Interviewer: The target is a plasmid stabilization system protein from Clostridia: MKIIFSKQALKFLSLQDAKTAKRIIDAIENNLSEKPFKGDIKVLKGREELRLRVGNIRVIFTVKGNEVHILTIGYRGDVYK

The starting nanobody, numbered sequentially, is: QVQLQESGGGLVQAGGSLRLSCAASERTDSIQNMGWFRQGPGKEREFAAAIIWLIGRTYYADSVKGRFTISRDNDKNTVYLQMNSLKPDDTAVYYCAAGGLIIVGGKFYPSDADYWGQGTQVTVSS

Folding the sequences together gives this model.
Amino acid sequence: MKIIFSKQALKFLSLQDAKTAKRIIDAIENNLSEKPFKGDIKVLKGREELRLRVGNIRVIFTVKGNEVHILTIGYRGDVYK
Amino acid sequence: QVQLQESGGGLVQAGGSLRLSCAASERTDSIQNMGWFRQGPGKEREFAAAIIWLIGRTYYADSVKGRFTISRDNDKNTVYLQMNSLKPDDTAVYYCAAGGLIIVGGKFYPSDADYWGQGTQVTVSS
Repeated sequence: MKIIFSKQALKFLSLQDAKTAKRIIDAIENNLSEKPFKGDIKVLKGREELRLRVGNIRVIFTVKGNEVHILTIGYRGDVYK
Repeated sequence: QVQLQESGGGLVQAGGSLRLSCAASERTDSIQNMGWFRQGPGKEREFAAAIIWLIGRTYYADSVKGRFTISRDNDKNTVYLQMNSLKPDDTAVYYCAAGGLIIVGGKFYPSDADYWGQGTQVTVSS
């Protein structure tokens, strides 16, 4: 799988310290690089978007062919708006 | 618009060293993969080295591992490629490239780059 980060996702990561950003990026890579996906994943409203939970962080993504598109990264509650 | 400017190329004898620099005209959070590709005479452009700006993770082509080191300077929006133990086969135009964060088996592909420098020539004589 090719994992592609949105501008919003990169902005969020840039606001974290490097250790936290690394932890989030590593979790995304470890859980979403191969099917079947790993980790705490739920299908969201509309069933096109999925959510990966990483501690208090939520990662909203879609799958398009062999690509994983990371749409939004945020804290619990903030990503569902 | 982000512009990339390479410097530090030149002529060096085999076994020698060069340090390349690539300065970005502005810092943006959407530029996270930065690195170097190279194109030797009659060859296709190939990946050499890259760094994920935000976290400092580095990755290298097998052909340069142990000889090349990529690093960054946050204050200058600049990445460096320290090239040691140079070989005639390292002769190439070295291109700086940058793009968003894309993870594909620890590699940075030309199609993943949004911005390219003009290139700097490295020539390694035998």

Designer: All structures and binding effects here are computed predictions, not measurements.

Interviewer: What happens with S30Y and I55L in the binder?

Designer: S30, in CDR1, grazes the target's K7 and L10, while I55, in CDR2, rests against its A21, K22 and I25. Predicted affinity is about the same, so the starting design remains the baseline. Y30 makes fuller contact and L55 keeps the same partners, but the binder's L54 loses the target's S14. Leucine seems an adequate hydrophobic substitute at 55.

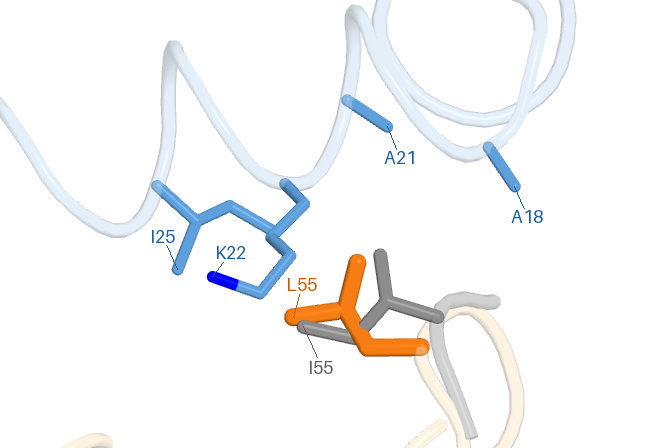
I55L beside target A21, K22 and I25, with the old side chain gray, the new one orange and target residues blue. These views use one predicted model apiece and draw its polar contacts as dashes; the text goes by what most predictions agree on, which may be fewer bonds.

Interviewer: And G100H with S111M, both in CDR3?

Designer: G100 only brushes the target's L10, and S111 its K2. This variant is a far poorer predicted binder and is dropped. The model cannot place it reliably. Either larger side chain might crowd the loop, but their effects can't be separated.

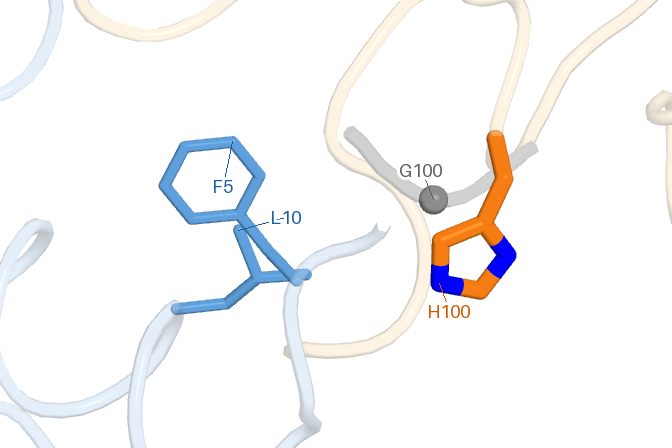
G100H laid onto the earlier design's pose, near target F5 and L10.

Interviewer: What about L54F alone?

Designer: L54 lies against the target's L13, S14 and A21. The mutation is predicted to impair binding, so leucine stays. No dependable pose emerges; perhaps a rigid aromatic ring fits poorly against this helical surface.

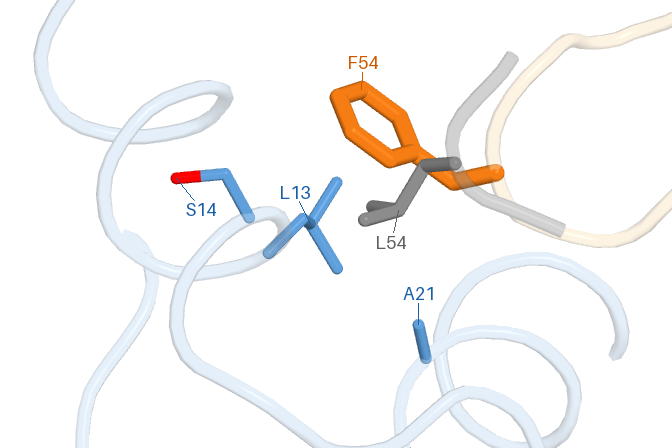
L54F with target L13, S14 and A21.

Interviewer: How do D29Y and I103D fare together?

Designer: The binder's D29 forms a salt bridge with target K11 and a hydrogen bond with S14. I103 pairs backbones with target I3 and touches F5 and E29. The variant comes out far behind in the prediction and is discarded. Its placement is uncertain. Removing a salt bridge could hurt, as could putting an acid beside the target's hydrophobic F5 and acidic E29.

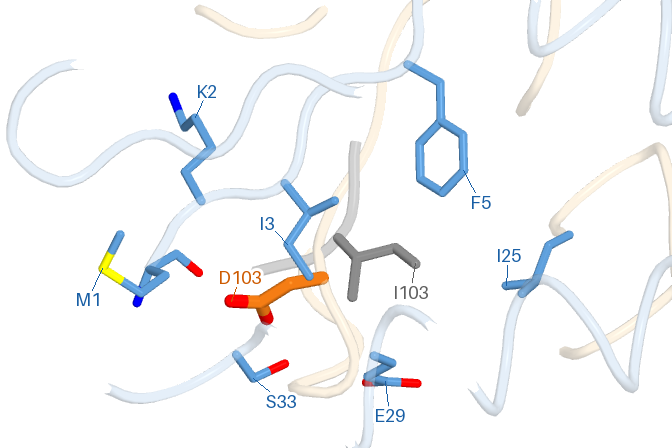
I103D laid onto the earlier design's pose, near target I3, F5 and E29.

Interviewer: Suppose L54K, G100E and L101Q go in together.

Designer: L54 and G100 have the contacts already described. L101, in CDR3, pairs backbones with target F5 and leans on F5, L10 and I25. Predicted affinity is higher, and this becomes the baseline.

The pose shifts. K54 hydrogen-bonds to the target backbone at S14 and Q16, Q101 bonds to that of F5, and E100 hardly reaches L10. The binder's I102 trades target K2 for F5 and L10, V104 gains I3, and D29 lets go of S14. Lysine may suit the exposed carbonyls where the helix ends, but no single mutation can take the credit.

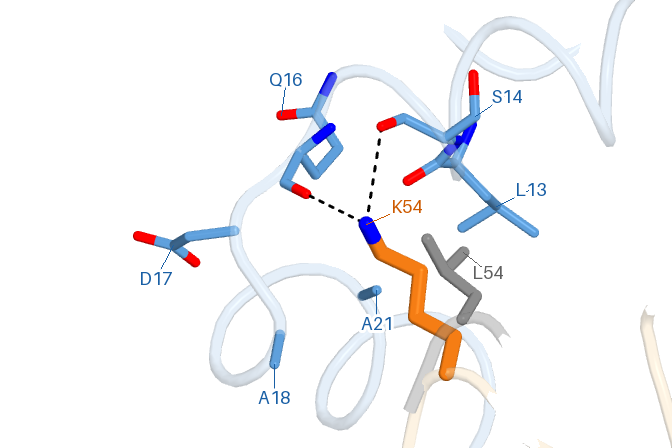
L54K among target L13, S14, Q16 and A21.

Interviewer: What does D112N do?

Designer: D112, in CDR3, makes a salt bridge with the target's K2. The variant is far inferior by the score, and aspartate stays. There is no trustworthy model of the complex. Since asparagine has nearly the same shape but is neutral, the lost charge is the likely cause.

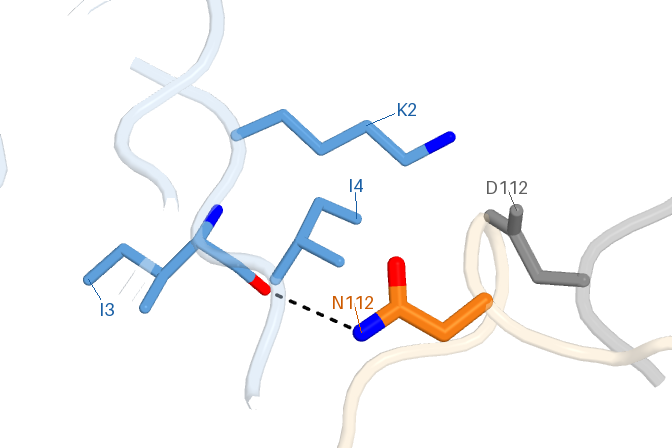
D112N near target K2, I3 and I4.

Interviewer: And R57K, in CDR2?

Designer: R57 forms salt bridges with the target's D26 and E29, but sits near its positively charged K22. The mutation is predicted to improve binding and joins the baseline. K57 keeps both bridges without that close approach to K22, which probably eases repulsion.

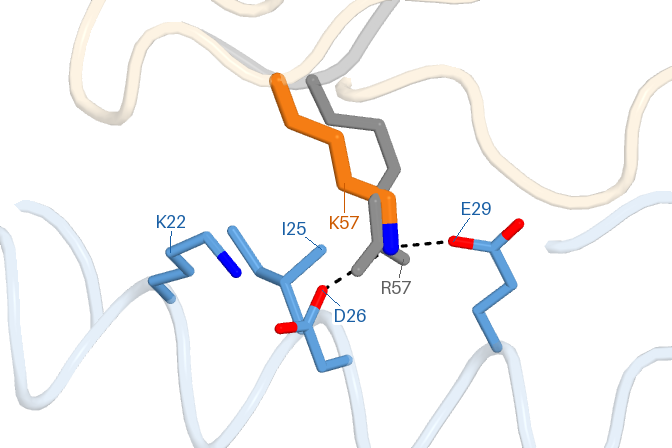
R57K with target K22, D26 and E29.

Interviewer: How about I52M in the same loop?

Designer: I52 has only marginal contact with the target's I25. Predicted affinity is lower, so isoleucine is retained. M52 gets no better hold on I25, and the binder's Y59 loses its hydrogen bond and packing with target E29. The branched isoleucine may help support the loop.

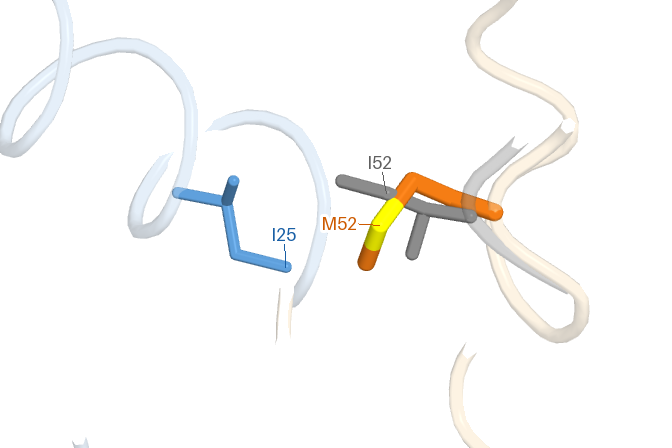
I52M near target I25.

Interviewer: What if position 54 changes again, with K54Q?

Designer: K54 touches target L13, S14 and A21 and bonds to the backbone of S14 and Q16. The variant is a poorer predicted binder and is set aside. Q54 keeps only a hydrogen bond to the backbone of L13. In CDR3, Q101 loses its bond to target F5, although I102 gains one. Lysine's reach and charge seem to serve better in this setting.

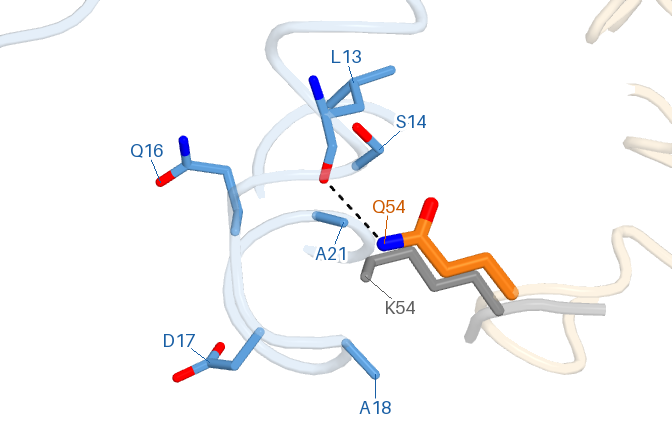
K54Q beside target L13, S14, Q16 and A21.

Interviewer: What comes of Q32H and N33T, in CDR1?

Designer: Q32 sits against the target's L10, and N33 has no lasting target contact. The pair comes out ahead in the prediction and is carried forward. H32 still meets L10, T33 stays off the target, and the binder's V104 gains contact with target F5. A flat ring may cover leucine well, or threonine may steady the loop; the contacts don't settle it.

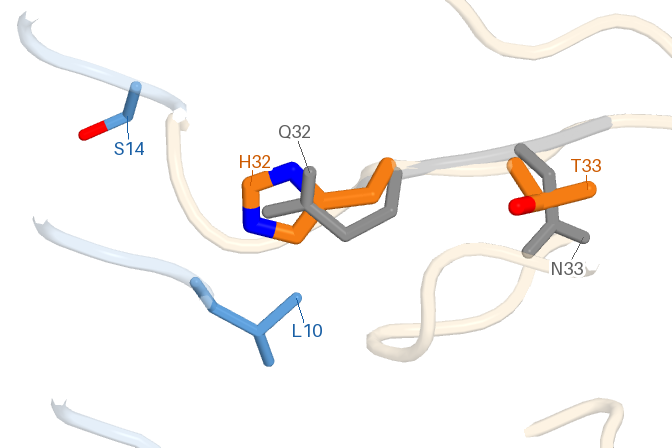
Q32H and N33T near target L10 and S14.

Interviewer: Take Y59K, V104H and D112E together.

Designer: Y59 packs against and hydrogen-bonds to target E29, V104 contacts I3, F5 and E29, and D112 pairs with K2. This combination is predicted to impair binding and isn't kept. K59 makes a salt bridge with E29, and H104 bonds to the target backbone at M1 and I3 but leaves F5 and E29. E112 scarcely reaches K2. The new polar contacts may not repay the lost packing and the lost bridge to K2.

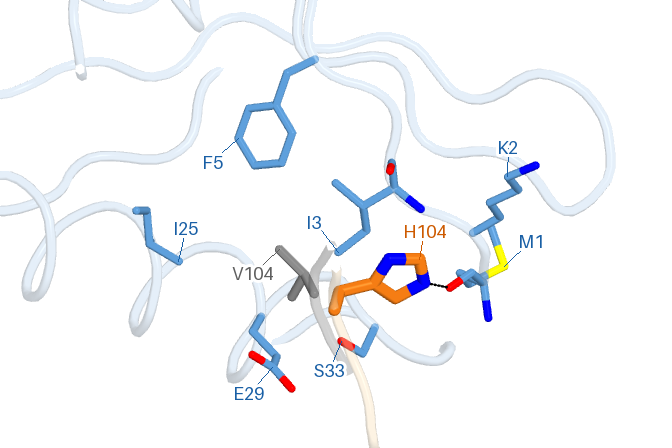
V104H among target M1, K2, I3 and F5.

Interviewer: And D112E paired with I55Q?

Designer: D112 holds target K2, and I55 covers A21, K22 and I25. Predicted affinity is much lower, leaving the baseline unchanged. The binder has no convincing placement. A polar amide on that largely nonpolar patch is a plausible cause, though the longer acid may contribute.

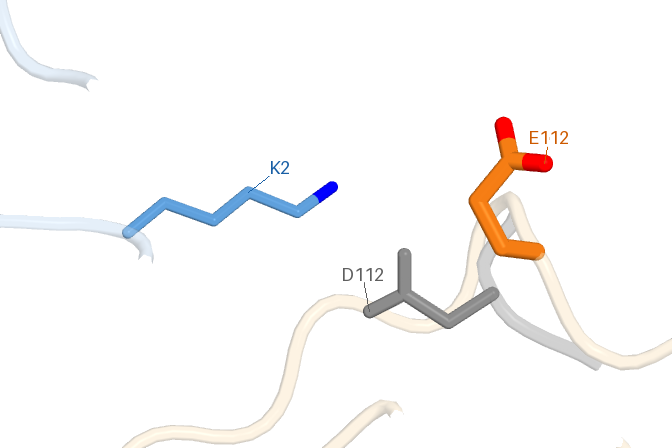
D112E laid onto the earlier design's pose, beside target K2.

Interviewer: What about I55M with G105N?

Designer: I55 covers that same patch, while the backbone of G105, in CDR3, hydrogen-bonds to target E29. The variant is inferior by the score and is dropped. M55 adds target A18, and N105 keeps the E29 bond while adding bonds to S33 and the M1 backbone. These extra contacts don't explain the decline; methionine's flexibility or strain from replacing glycine might.

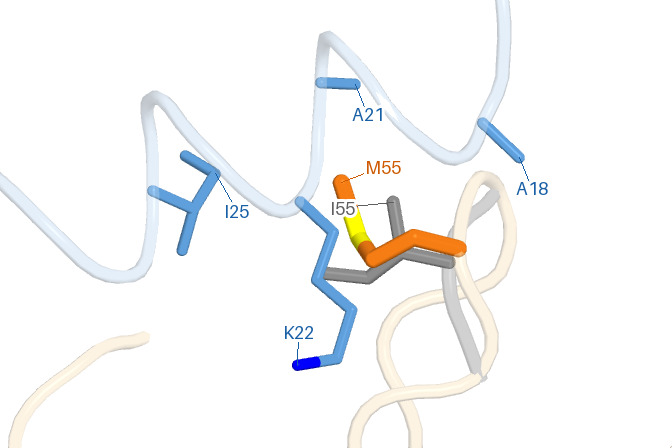
I55M against target A18, A21, K22 and I25.

Interviewer: How does G99A fare?

Designer: G99, in CDR3, has no persistent contact with the target. The variant is a better predicted binder and becomes the baseline. A99 doesn't engage the target either, and the binder's V104 loses target F5, so the contacts offer no explanation. Alanine may stiffen the loop in a useful shape.

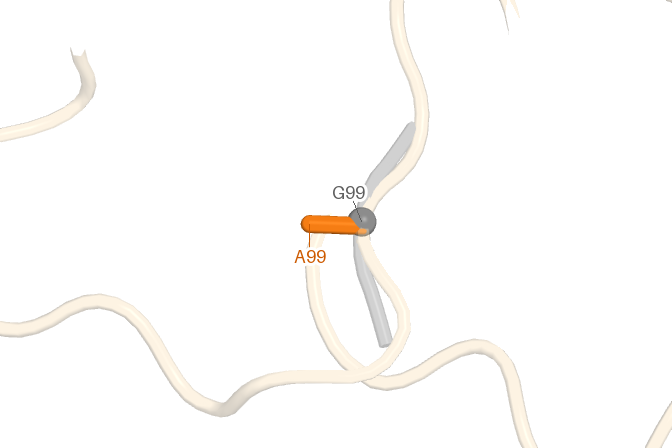
G99A, with no target residue close enough to be drawn.

Interviewer: What happens when K54Q, K107L and D112E are combined?

Designer: K54 bonds to the target backbone at S14 and Q16. K107, in CDR3, skims target M1 and K2, and D112 bridges to K2. The variant comes out level in the prediction, so the baseline stands. Q54 bonds to the backbone of L13 and Q16, L107 packs against K2 and bonds to it through its own backbone, and E112 keeps the salt bridge. Glutamate can evidently serve here, and L107 may offset a cost of Q54.

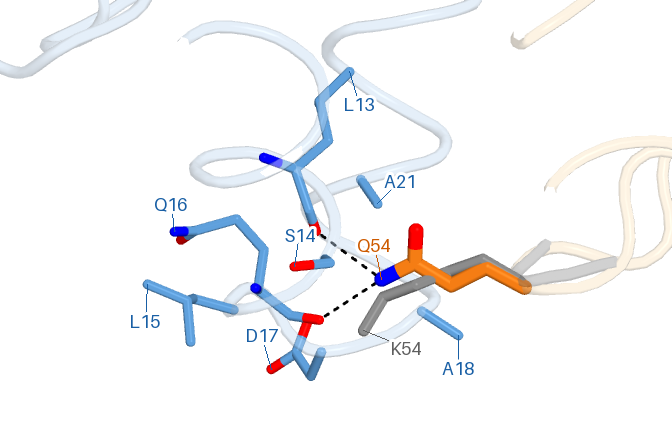
K54Q near target L13, S14 and Q16.

Interviewer: And V104W by itself?

Designer: V104 now contacts the target's I3 and E29. Predicted affinity is lower, and valine stays. W104 adds F5, I25 and a hydrogen bond to E29, but the binder's Y59 loses its packing on E29, G105 loses its bond there, and K57 ends up near target K22. The bulky ring seems to gain contacts at its neighbors' expense.

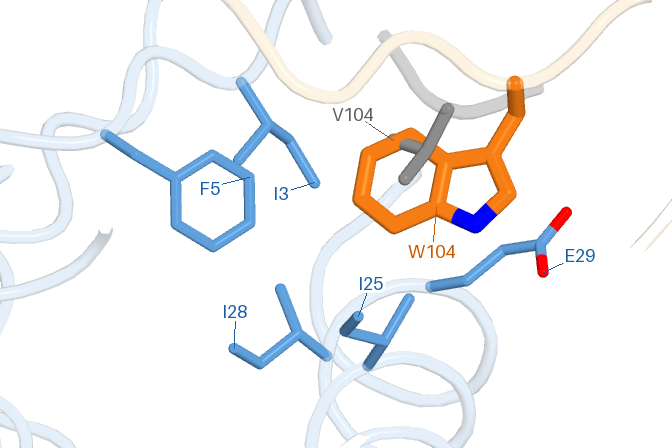
V104W among target I3, F5, I25 and E29.

Interviewer: What do Q101T and G105E do?

Designer: Q101 rests on target F5 and bonds to its backbone, and G105 bonds to E29. Predicted binding is essentially unchanged, and neither is adopted. T101 only brushes F5 and L10. E105 keeps the backbone bond and packs against E29 and S33, though it brings like charges together. The binder's K54 gains target L13 and Y109 gains K2, so gains and losses may cancel.

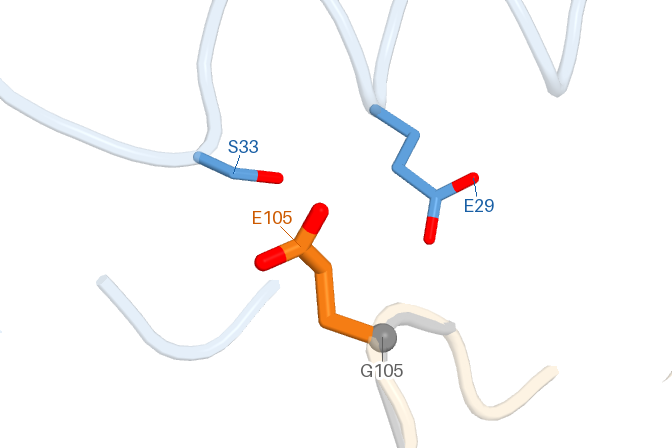
G105E beside target E29 and S33.

Interviewer: And H32L with E100T?

Designer: H32 lies against the target's L10, which E100 just grazes. The variant is about equal by the score, so the baseline holds. L32 and T100 make much the same contacts, suggesting some latitude at both positions. Elsewhere, the binder's K107 and Y109 gain target M1 and K2 respectively, while K54 loses packing on S14.

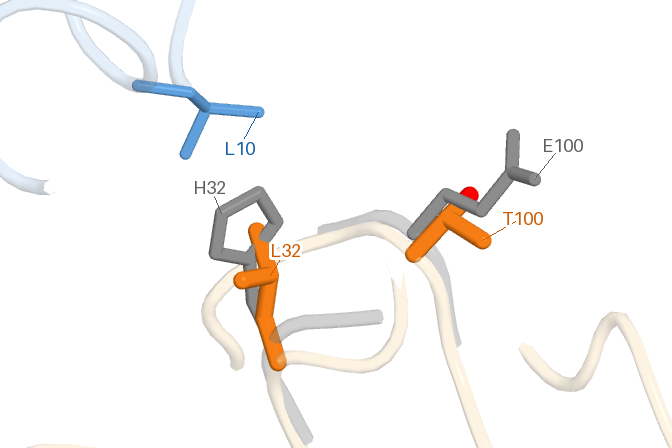
H32L and E100T near target L10.

Interviewer: Which design is best overall?

Designer: The one carrying Q32H, N33T, L54K, R57K, G99A, G100E and L101Q. It is a far better predicted binder than the start, with a confidently modelled interface.

Its sequence is: QVQLQESGGGLVQAGGSLRLSCAASERTDSIHTMGWFRQGPGKEREFAAAIIWKIGKTYYADSVKGRFTISRDNDKNTVYLQMNSLKPDDTAVYYCAAAEQIIVGGKFYPSDADYWGQGTQVTVSS

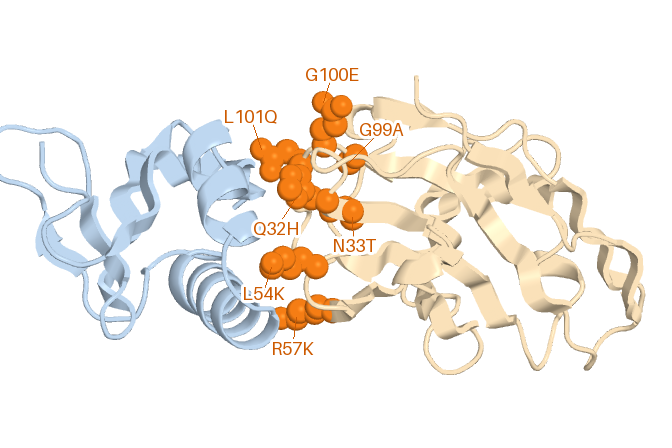
The final complex, with the target pale blue, the binder pale orange and side chains that differ from the start as orange spheres.

Interviewer: So what does this target want from a binder?

Designer: The predictions favor nonpolar cover for its hydrophobic surface, with polar anchors around it. The binder's I55, for which leucine seems acceptable, covers target A21, K22 and I25. I102 covers F5, L10 and I25, a compact V104 meets I3 and E29, and H32 rests on L10.

Among the anchors, they favor an acid at binder position 112 for target K2, most dependably aspartate. Lysine is preferred at 57 for D26 and E29, and at 54 for the backbone of S14 and Q16. The binder's Y59 and G105 hydrogen-bond to target E29, and Q101 bonds to the F5 backbone, though that bond appears dispensable. Just off the interface, alanine is favored over glycine at 99 and isoleucine over methionine at 52.

The predictions argue against neutralizing 112 or placing bulky rings at 54 or 104. Less certainly, since these came with other mutations, they disfavor glutamine at 55, aspartate at 103 and histidine at 100. Extra contacts alone are no guide to predicted affinity, especially when they displace existing ones.